# Mutating a nanobody against an Aip3p/Bud6 N-terminal domain-containing protein

The nanobody covers a mostly helical surface on its target, an Aip3p/Bud6 N-terminal domain-containing protein from Agaricineae. Two helical stretches and a short loop present a mix of hydrophobic, polar and charged side chains, with acids prominent among them.

Target sequence: MYQSASSRSGESSPTNSTTYQNHDGYYSAAPPNVTNAVHSLLTSTKKLQQVLKLWSIEQASETDVSDLYVQIGHELNHTISAFAHYQIDVSEIHTIPAELRDVLEHCLSEEPSPEVVESFMPELRQVLYKLLKGLQSRRDVWKAAVRQQNNPYTQPLSPRSSR

Starting nanobody: QVQLVETGGGLVQAGGSLRLSCAASGRARGLALMAWFRQAPGTEREFVALIKKDGSTEYADSVKGRFVISRDNDKNMAYLQMNSLKSEDTAIYYCGASYLYSFSGGDVPGQRFYWGQGTQVTVSS

Folding the sequences together gives this model.
């Protein structure tokens, strides 16, 4: 389903903003906004820590945690795609969903309590820190790439390139 | 801790039907996902069907249109209605459960399921 056009759209839907094109295709959307993608993802990881604390006192359910985990996974994929548009590889964060699931599954398998959440929090923070560092190092690369695009005299396609 | 107990297995003729049940106890209310897997001798355990707490389902291609998974969240039960059974459906069927939904949009990670003991289904010709 989602693979022949390399579109981001999941189940048969080219859901990006786009200029209309006939033929079920979609036109190129505006370039992805890496800053917004990273912001959404990191905001969701902060929410995850809060929802776990609420779970520990039975003010949030395992379903609330699970929904946020799924949201983080989708936002991570969106962020990876946004960086890929600028040819920036973020392969070191591809493992984050599996690492996060492992921590959350073990935590949620216990009876809710503040002590349980505190015992898993160091491991959770280690996974989230890995995510943060991977994004920070790539955001600096992205900012430099955007700066290059805004200066036409540095385009490598010009045969007369002496600036 | 969650415990899972399967019932309803047995011997059935090809073309027949069986209904498997999985009862969850202990930390059962928090389960986001219940699933059925099966294992024939000499093979690895393979996915059959899953159901999320909201009722959405996924099936292996080999059972689509023949098997129906359902769950009763109030009773912490999952069911597998198996119709049009074939000899290749012969296996031990395991109930699995997890506190997190599967993430989609990438590879499905290795399963982190709590497992029952299994129930034998034998389909004779």
């Amino acid at each position: 389903m989602y693979q022949s056009a390399s579109s981001r759209s999941g189940e048969s839907s080219p859901t990006n903003s786009t200029t209309y094109q006939n033929h079920d295709g979609y036109y190129s959307a505006a370039p992805p906004n890496v800053t917004n993608a990273v912001h959404s993802l990191l905001t969701s990881t902060k929410k995850l820590q809060q929802v776990l604390k609420l779970w520990s006192i039975e003010q949030a359910s395992e379903t609330d945690v699970s929904d946020l985990y799924v949201q983080i996974g989708h936002e991570l994929n969106h962020t990876i795609s946004a960086f890929a548009h600028y040819q920036i590889d973020v392969s070191e964060i591809h493992t984050i969903p599996a690492e996060l699931r492992d921590v959350l599954e073990h935590c949620l398998s216990e009876e809710p309590s503040p002590e349980v959440v505190e015992s898993f929090m160091p491991e959770l923070r280690q996974v989230l820190y890995k995510l943060l560092k991977g994004l920070q190092s790539r955001r600096d690369v992205w900012k430099a790439a955007v700066r290059q695009q805004n200066n036409p005299y540095t385009q490598p396609l010009s045969p007369r390139s002496s600036r | 801790q969650v415990q899972l107990v399967e019932t309803g297995g047995g011997l059935v003729q090809a073309g027949g039907s069986l209904r498997l049940s999985c009862a969850a106890s202990g930390r059962a209310r928090g389960l986001a996902l219940m699933a059925w897997f099966r294992q024939a001798p000499g093979t690895e355990r393979e996915f059959v069907a899953l159901i999320k707490k909201d009722g959405s389902t996924e099936y292996a291609d080999s059972v689509k249109g023949r098997f129906v998974i359902s769950r009763d969240n109030d009773k912490n039960m999952a069911y597998l209605q198996m119709n049009s059974l074939k000899s290749e459906d012969t296996a031990i069927y395991y109930c699995g459960a997890s506190y997190l939904y599967s993430f989609s949009g990438g590879d499905v990670p290795g399963q982190r399921f709590y497992w029952g003991q299994g129930t034998q289904v034998t389909v004779s010709s």

All structures and binding outcomes here are computed, not measured. Numbering is sequential along each chain rather than by an antibody scheme, and residues belong to the binder unless marked as the target's.

At the start, CDR3 supplies most contacts, with Leu100 lying between the two helical stretches, while Arg27 in CDR1 forms a salt bridge with target Glu62. Each step mutates the reference, meaning the best design so far.

## Step 1: Tyr99Pro/Tyr101Ile/Phe103Asp/Arg112Ser

This CDR3 variant is predicted to associate with the target far less readily than the reference. No reliable pose emerges. Proline lacks a backbone NH, which may break the hydrogen bond from position 99 to target Glu105. Aspartate puts a charge where Phe103 packs, and serine cannot keep Arg112's salt bridge with target Asp102. Any of the mutations could contribute, and none is kept.

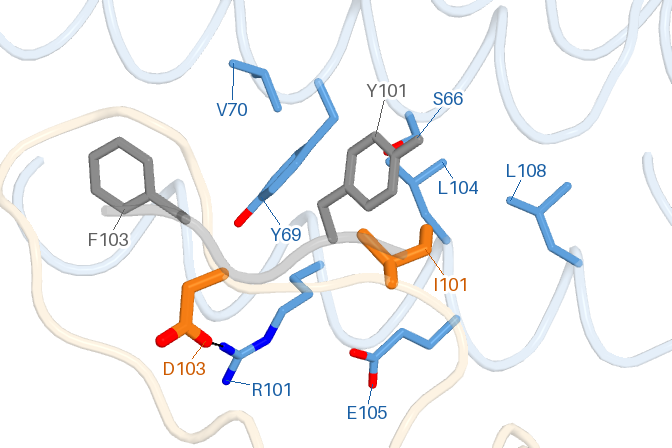
Tyr101Ile and Phe103Asp, with old side chains in gray, new ones in orange, and target residues including Ser66, Tyr69 and Val70 in blue. In every panel, a dashed line is a polar contact in that particular model; only those that persist from model to model count as bonds in the text.

## Step 2: Tyr99Gln/Phe103Leu

Carrying Tyr99Gln/Phe103Leu, the binder forms a far weaker predicted interaction and cannot be placed with confidence. In the reference, Tyr99 rests against target Glu105, Leu108 and Ser109, and Phe103 against target Tyr69, Gly73 and His74. At least one of these broad aromatic rings appears hard to replace, and both stay.

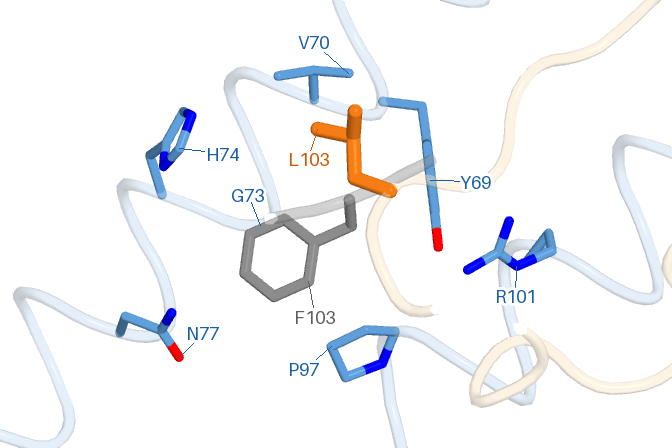
Phe103Leu, laid onto the earlier pose, near target Tyr69, Gly73 and His74.

## Step 3: Gly30Asn/Ser102Asn

Gly30Asn/Ser102Asn essentially leaves predicted binding as it was. In a shifted pose, Asn30 in CDR1 hydrogen-bonds to the backbone of target Leu108 and Glu110, and Asn102 in CDR3 to target Arg101. The new bonds may only repay the cost of stripping water from these polar groups. The reference stands.

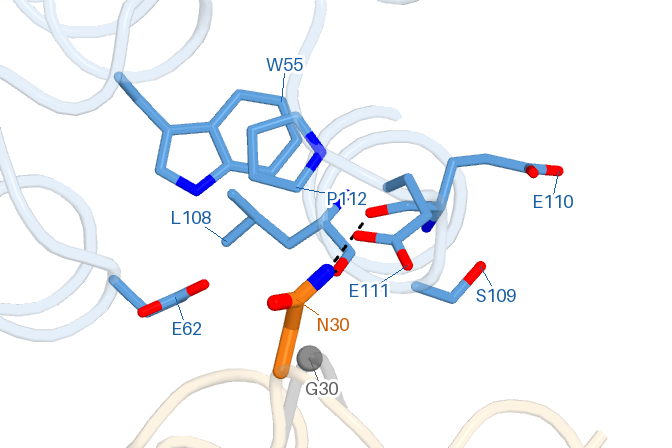
Gly30Asn near target Glu62, Leu108 and Glu110, with the old binder laid onto the new pose.

## Step 4: Glu58Tyr/Phe113His

In this binder, Glu58Tyr/Phe113His boosts predicted binding. Neither position 58 in CDR2 nor 113 in CDR3 touches the target steadily, before or after. The pose shifts, and Tyr114 gains a hydrogen bond to the backbone of target Glu105 while Tyr101 stops packing against target Ser66 and Val70. Removing a negative charge might suit this acidic surface, but the contacts offer no clear explanation. This variant becomes the reference.

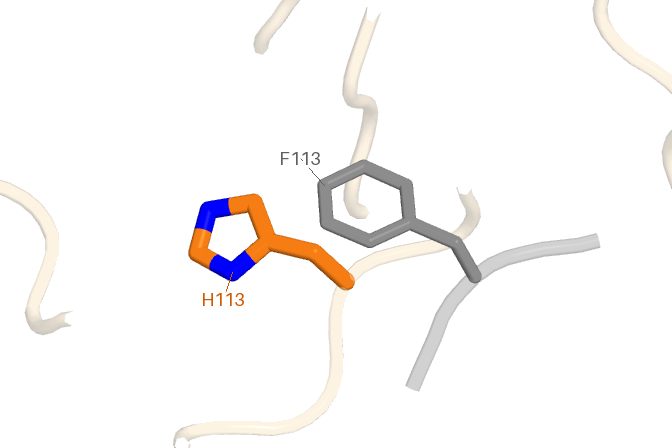
Phe113His, with no target residue close enough to draw.

## Step 5: Ala32Ser/Ser104Asn

Introducing Ala32Ser/Ser104Asn leaves the computed affinity about the same. Position 32 in CDR1 only grazes the target as either residue, and position 104 in CDR3 gives up a faint contact with target His74. Tyr114 loses its new hydrogen bond, which suggests that bond is dispensable. Neither mutation is kept.

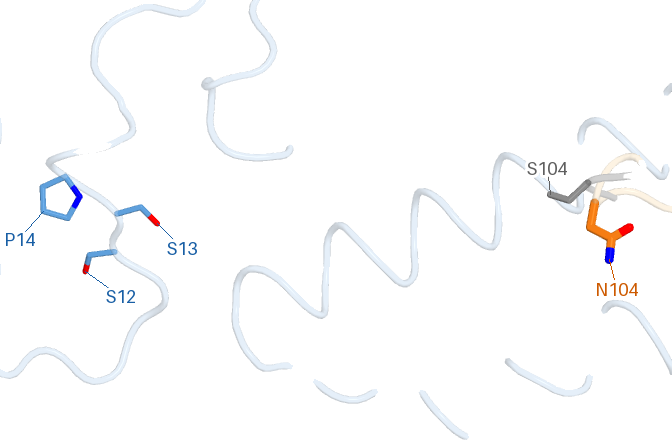
Ser104Asn with target Ser12, Ser13 and Pro14.

## Step 6: Arg29Tyr/Gln111Leu

Under Arg29Tyr/Gln111Leu, the modelled interface becomes neither clearly stronger nor weaker. Position 29 in CDR1 has no steady contact either way, and Leu111 in CDR3 loses the glutamine's packing against target Arg101. As the pose shifts, Leu100 loses its backbone hydrogen bond to target Glu105, while Ser98 bonds to that residue and His113 to target Asp102. These exchanges may cancel out. The reference is unchanged.

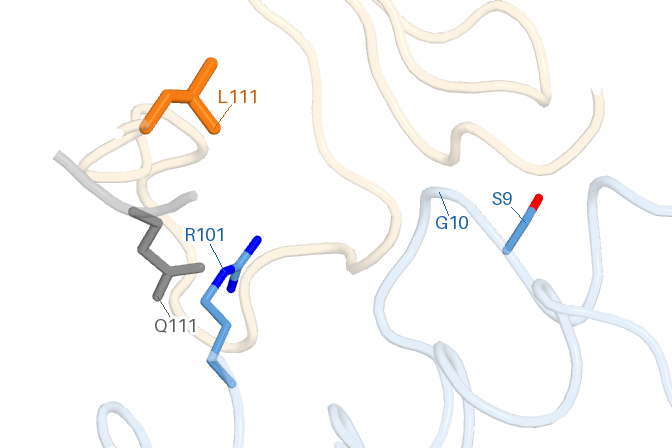
Gln111Leu with target Ser9, Gly10 and Arg101.

## Step 7: Gly30Thr/Tyr114Pro

The Gly30Thr/Tyr114Pro variant is expected to associate less readily than the reference. Thr30 now packs against target Glu62, but Pro114, at the end of CDR3, loses the tyrosine's hydrogen bond to target Glu105 and its packing against target Ser109. Since step 5 tolerates losing that bond, the lost packing or proline's constrained backbone is a likelier cause. The pair is dropped.

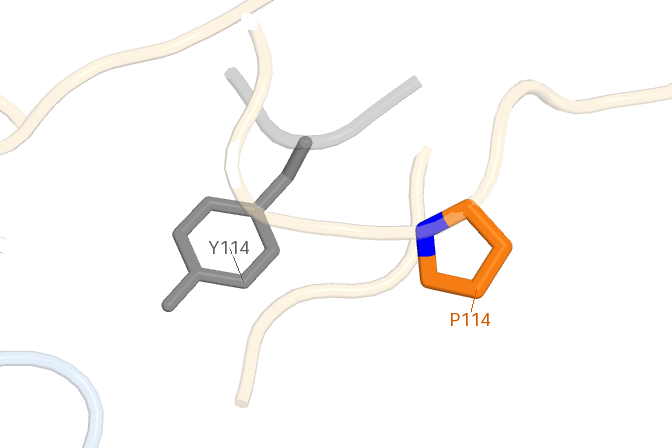
Tyr114Pro, with the old binder laid onto the new pose and no target residue near enough to draw.

## Step 8: Leu100Val/Gly106Leu

With Leu100Val/Gly106Leu in CDR3, the computed interaction is weaker than that of the reference. Val100 touches the same target residues as leucine, including Tyr69 and Leu104, and Leu106 finds no steady partner. Tyr101 loses its backbone hydrogen bond to target Arg101, and Tyr114 its bond to target Glu105. The shorter, beta-branched valine may fill the site less well, or the loop may miss glycine's flexibility. The reference stays.

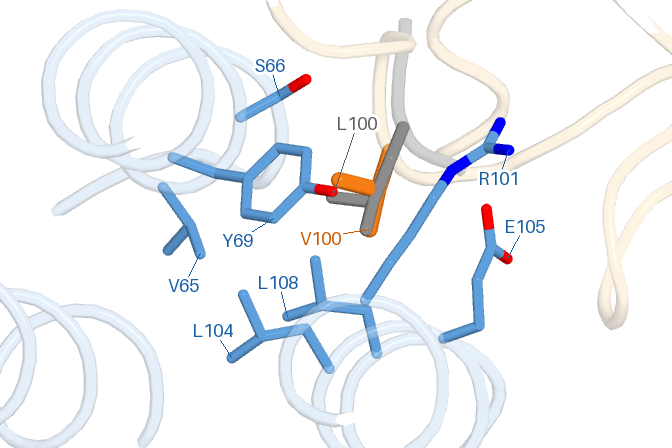
Leu100Val among target Val65, Tyr69, Leu104 and Leu108.

## Step 9: Tyr99Leu/Asp107Phe/Val108Thr/Pro109Gly

What these CDR3 mutations do is sharply reduce predicted binding, leaving no trustworthy pose. In the reference, Tyr99 lies against target Leu108 and Ser109, while positions 107 and 109 reach only target Ser7 and Arg8. Loss of the tyrosine ring is again a suspect, although exchanging proline for glycine could also loosen the loop. Nothing carries forward.

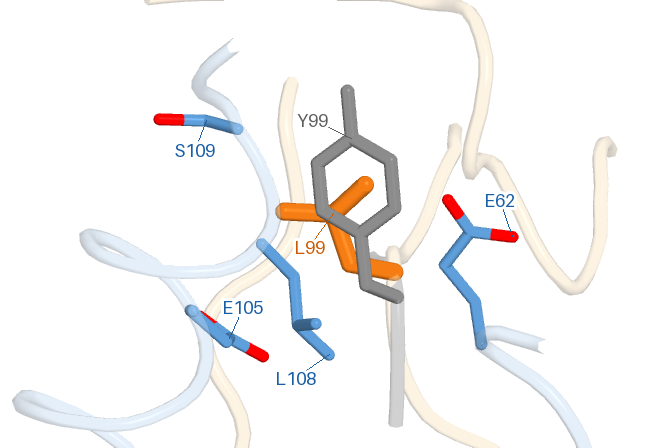
Tyr99Leu beside target Glu62, Glu105, Leu108 and Ser109.

## Step 10: Gly30Arg/Ser98Tyr/Val108Ala/Arg112Lys

In this binder, these mutations do not appreciably alter predicted binding. Arg30 gains a salt bridge with target Glu62, while Tyr98 trades serine's hydrogen bond to target Arg101 for packing against target Glu105. Ala108 and Lys112 make little or no contact. As in step 3, extra contacts at position 30 come with no net gain, and the reference holds.

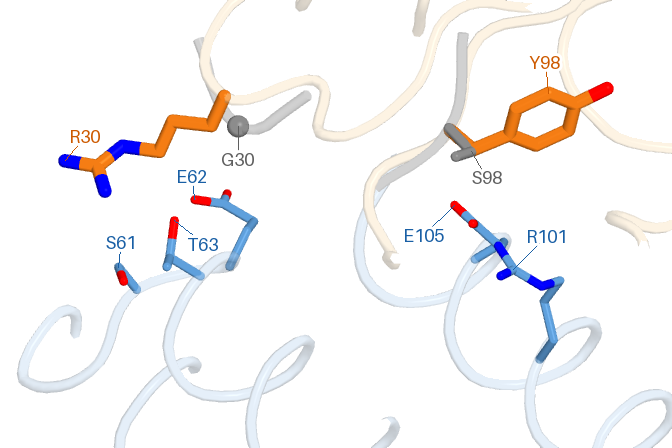
Gly30Arg and Ser98Tyr with target Ser61, Glu62, Arg101 and Glu105.

## Step 11: Tyr101Phe/Arg112Lys

Introducing Tyr101Phe/Arg112Lys greatly decreases the predicted affinity. In a shifted pose, Phe101 keeps the backbone hydrogen bond to target Ser66 but loses the one to target Arg101, and Lys112 brings its positive charge close to that arginine. Gln1, Arg27 and Tyr114 also lose contacts. Lys112 is tolerated among the mutations of step 10, so the missing tyrosine hydroxyl, or the combination, may be responsible. Both are discarded.

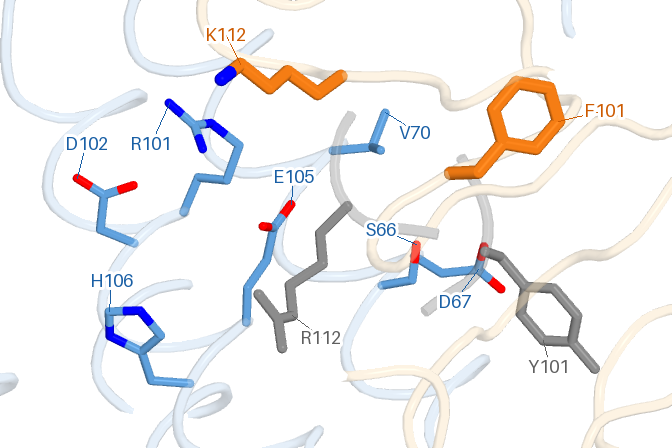
Tyr101Phe and Arg112Lys with target Ser66, Asp67, Arg101 and Asp102.

## Step 12: Ala32Leu/Gln111Trp

Under Ala32Leu/Gln111Trp, the interface is predicted to become stronger. Whereas alanine only brushes target Ser66, Leu32 packs against target Glu62 and Thr63. Trp111 makes no steady contact. The pose adjusts so that Leu100 reaches target Leu108, Ser98 hydrogen-bonds to target Glu105, and the Gly105 backbone to target Asn77. Leucine plausibly fills a gap, though tryptophan could help indirectly. This variant becomes the reference.

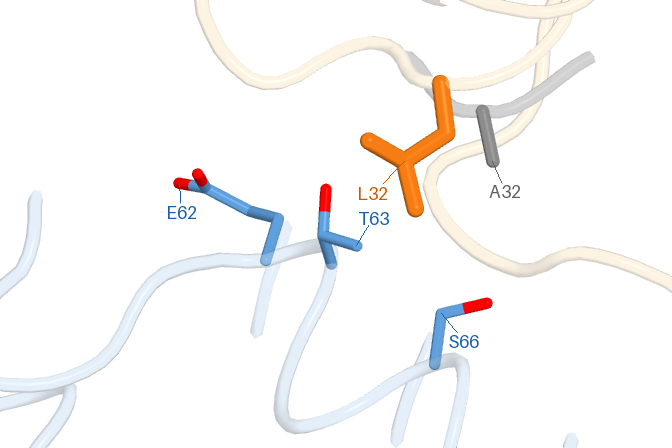
Ala32Leu beside target Glu62, Thr63 and Ser66.

## Step 13: Arg29Ser/Gly105Ile/Pro109Ile/Tyr114His

This variant is predicted to associate more readily than the reference. Tyr114 has no steady contact by this stage, whereas His114 packs against target Glu105 and hydrogen-bonds to it, a reasonable pairing of a donor with an acid. The other new residues make no steady contact, and backbone bonds to target Asn77 disappear. Histidine offers the most visible explanation, but its effect is not isolated. All the mutations enter the reference.

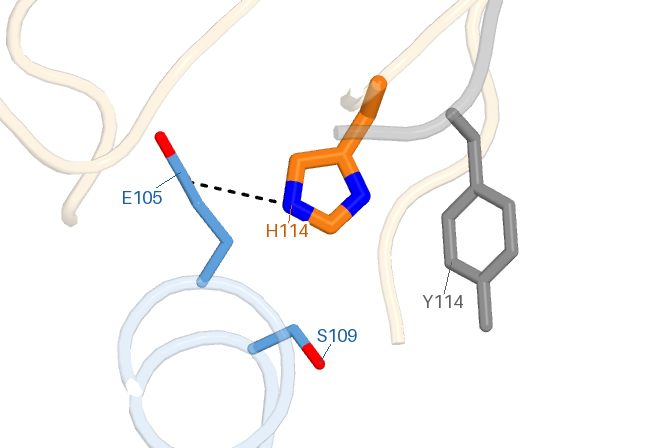
Tyr114His near target Glu105 and Ser109, with the old binder laid onto the new pose.

## Step 14: Leu32Val/Ser104Phe

Carrying Leu32Val/Ser104Phe, the binder forms a weaker modelled interaction. Val32 still touches target Glu62, and Phe104, like serine, has no steady partner. The visible loss is at Asp107, which gives up its salt bridge with target Arg101 and its contacts with target Tyr69 as the pose shifts. The cost therefore seems indirect, and the reference is retained.

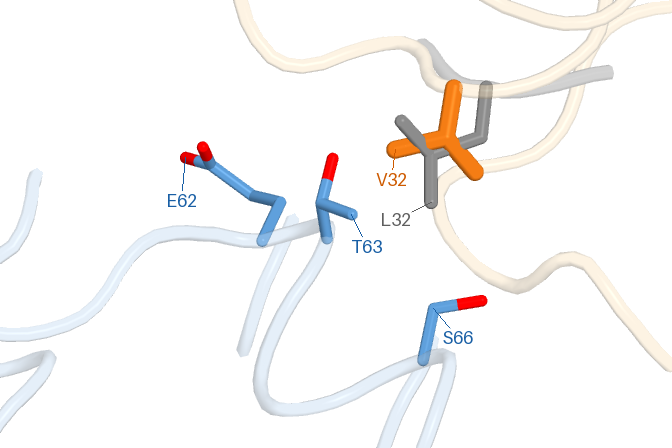
Leu32Val beside target Glu62, Thr63 and Ser66.

## Step 15: Tyr58Glu/Leu100Tyr/Ser102Gly/Val108Leu

The effect of this set is to reduce predicted binding drastically, with no dependable pose. Leu100 in the reference nestles among target Val65, Tyr69, Leu104 and Leu108, where tyrosine may be too bulky. Glycine also replaces Ser102, which hydrogen-bonds to target Arg101, and position 58 regains its negative charge. These effects cannot be separated, and the set is dropped.

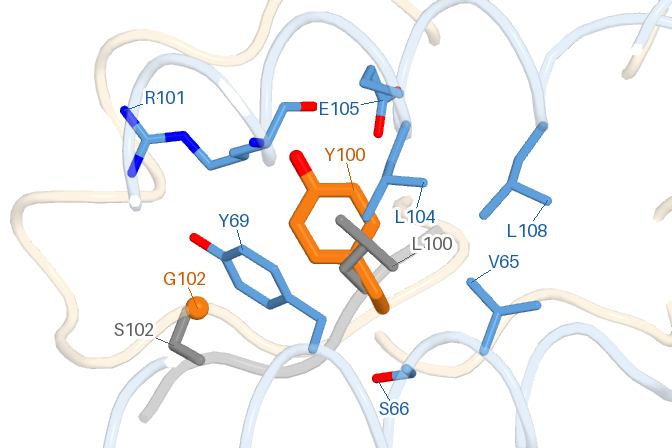
Leu100Tyr and Ser102Gly with target Val65, Tyr69, Arg101 and Leu104.

## Step 16: Leu100Arg/Val108Phe

In this binder, Leu100Arg/Val108Phe greatly reduces expected binding, and the pose is again uncertain. Val108 has no steady contact to lose, so suspicion falls on Arg100, which would bring a charge into a largely hydrophobic pocket beside target Arg101. The reference stays.

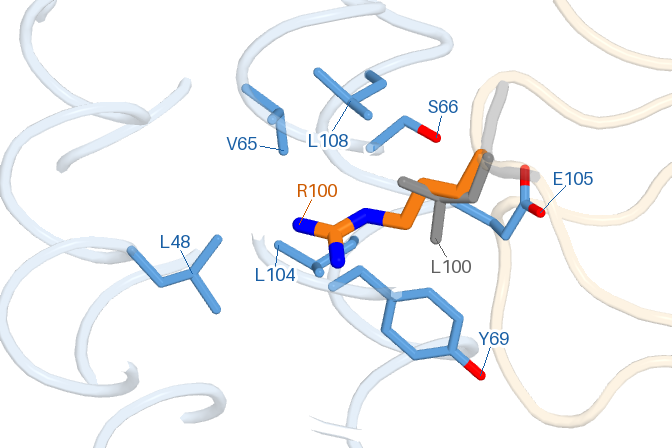
Leu100Arg, laid onto the earlier pose, among target Val65, Tyr69, Leu104 and Leu108.

## The resulting design

The best design comes from step 13 and carries Arg29Ser/Ala32Leu/Glu58Tyr/Gly105Ile/Pro109Ile/Gln111Trp/Phe113His/Tyr114His. It is predicted to bind far better than the starting nanobody, with a confidently modelled interface.

Final sequence: QVQLVETGGGLVQAGGSLRLSCAASGRASGLLLMAWFRQAPGTEREFVALIKKDGSTYYADSVKGRFVISRDNDKNMAYLQMNSLKSEDTAIYYCGASYLYSFSIGDVIGWRHHWGQGTQVTVSS

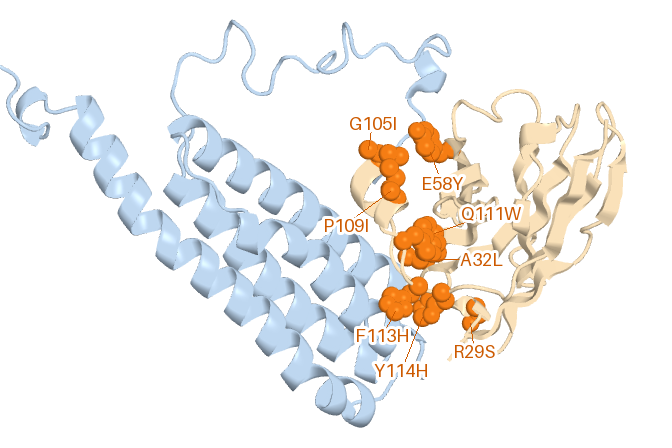
The whole final complex, with the target in pale blue, the binder in pale orange, and side chains that differ from the start as orange spheres.

## What this target wants from a binder

The predictions favor leucine at position 100, seated among target Val65, Tyr69, Leu104 and Leu108, with aromatic residues around it. Tyr99 covers target Leu108 and Ser109, Phe103 lies over target Tyr69, Gly73 and His74, and Tyr101 bonds through its backbone to target Ser66 and Arg101.

Around this core, the favored design matches the target's charges with polar partners. Arg27 pairs with target Glu62, against which Leu32 also packs. Ser98, Ser102 and Asp107 engage target Arg101, while His113 and His114 hydrogen-bond to target Asp102 and Glu105, respectively.

The predictions disfavor variants that shrink, enlarge or charge position 100, remove the rings at 99 and 103, replace Tyr101, or put proline at 114. Extra contacts at position 30 bring no evident benefit. Because every step combines mutations, these preferences for single positions remain inferences.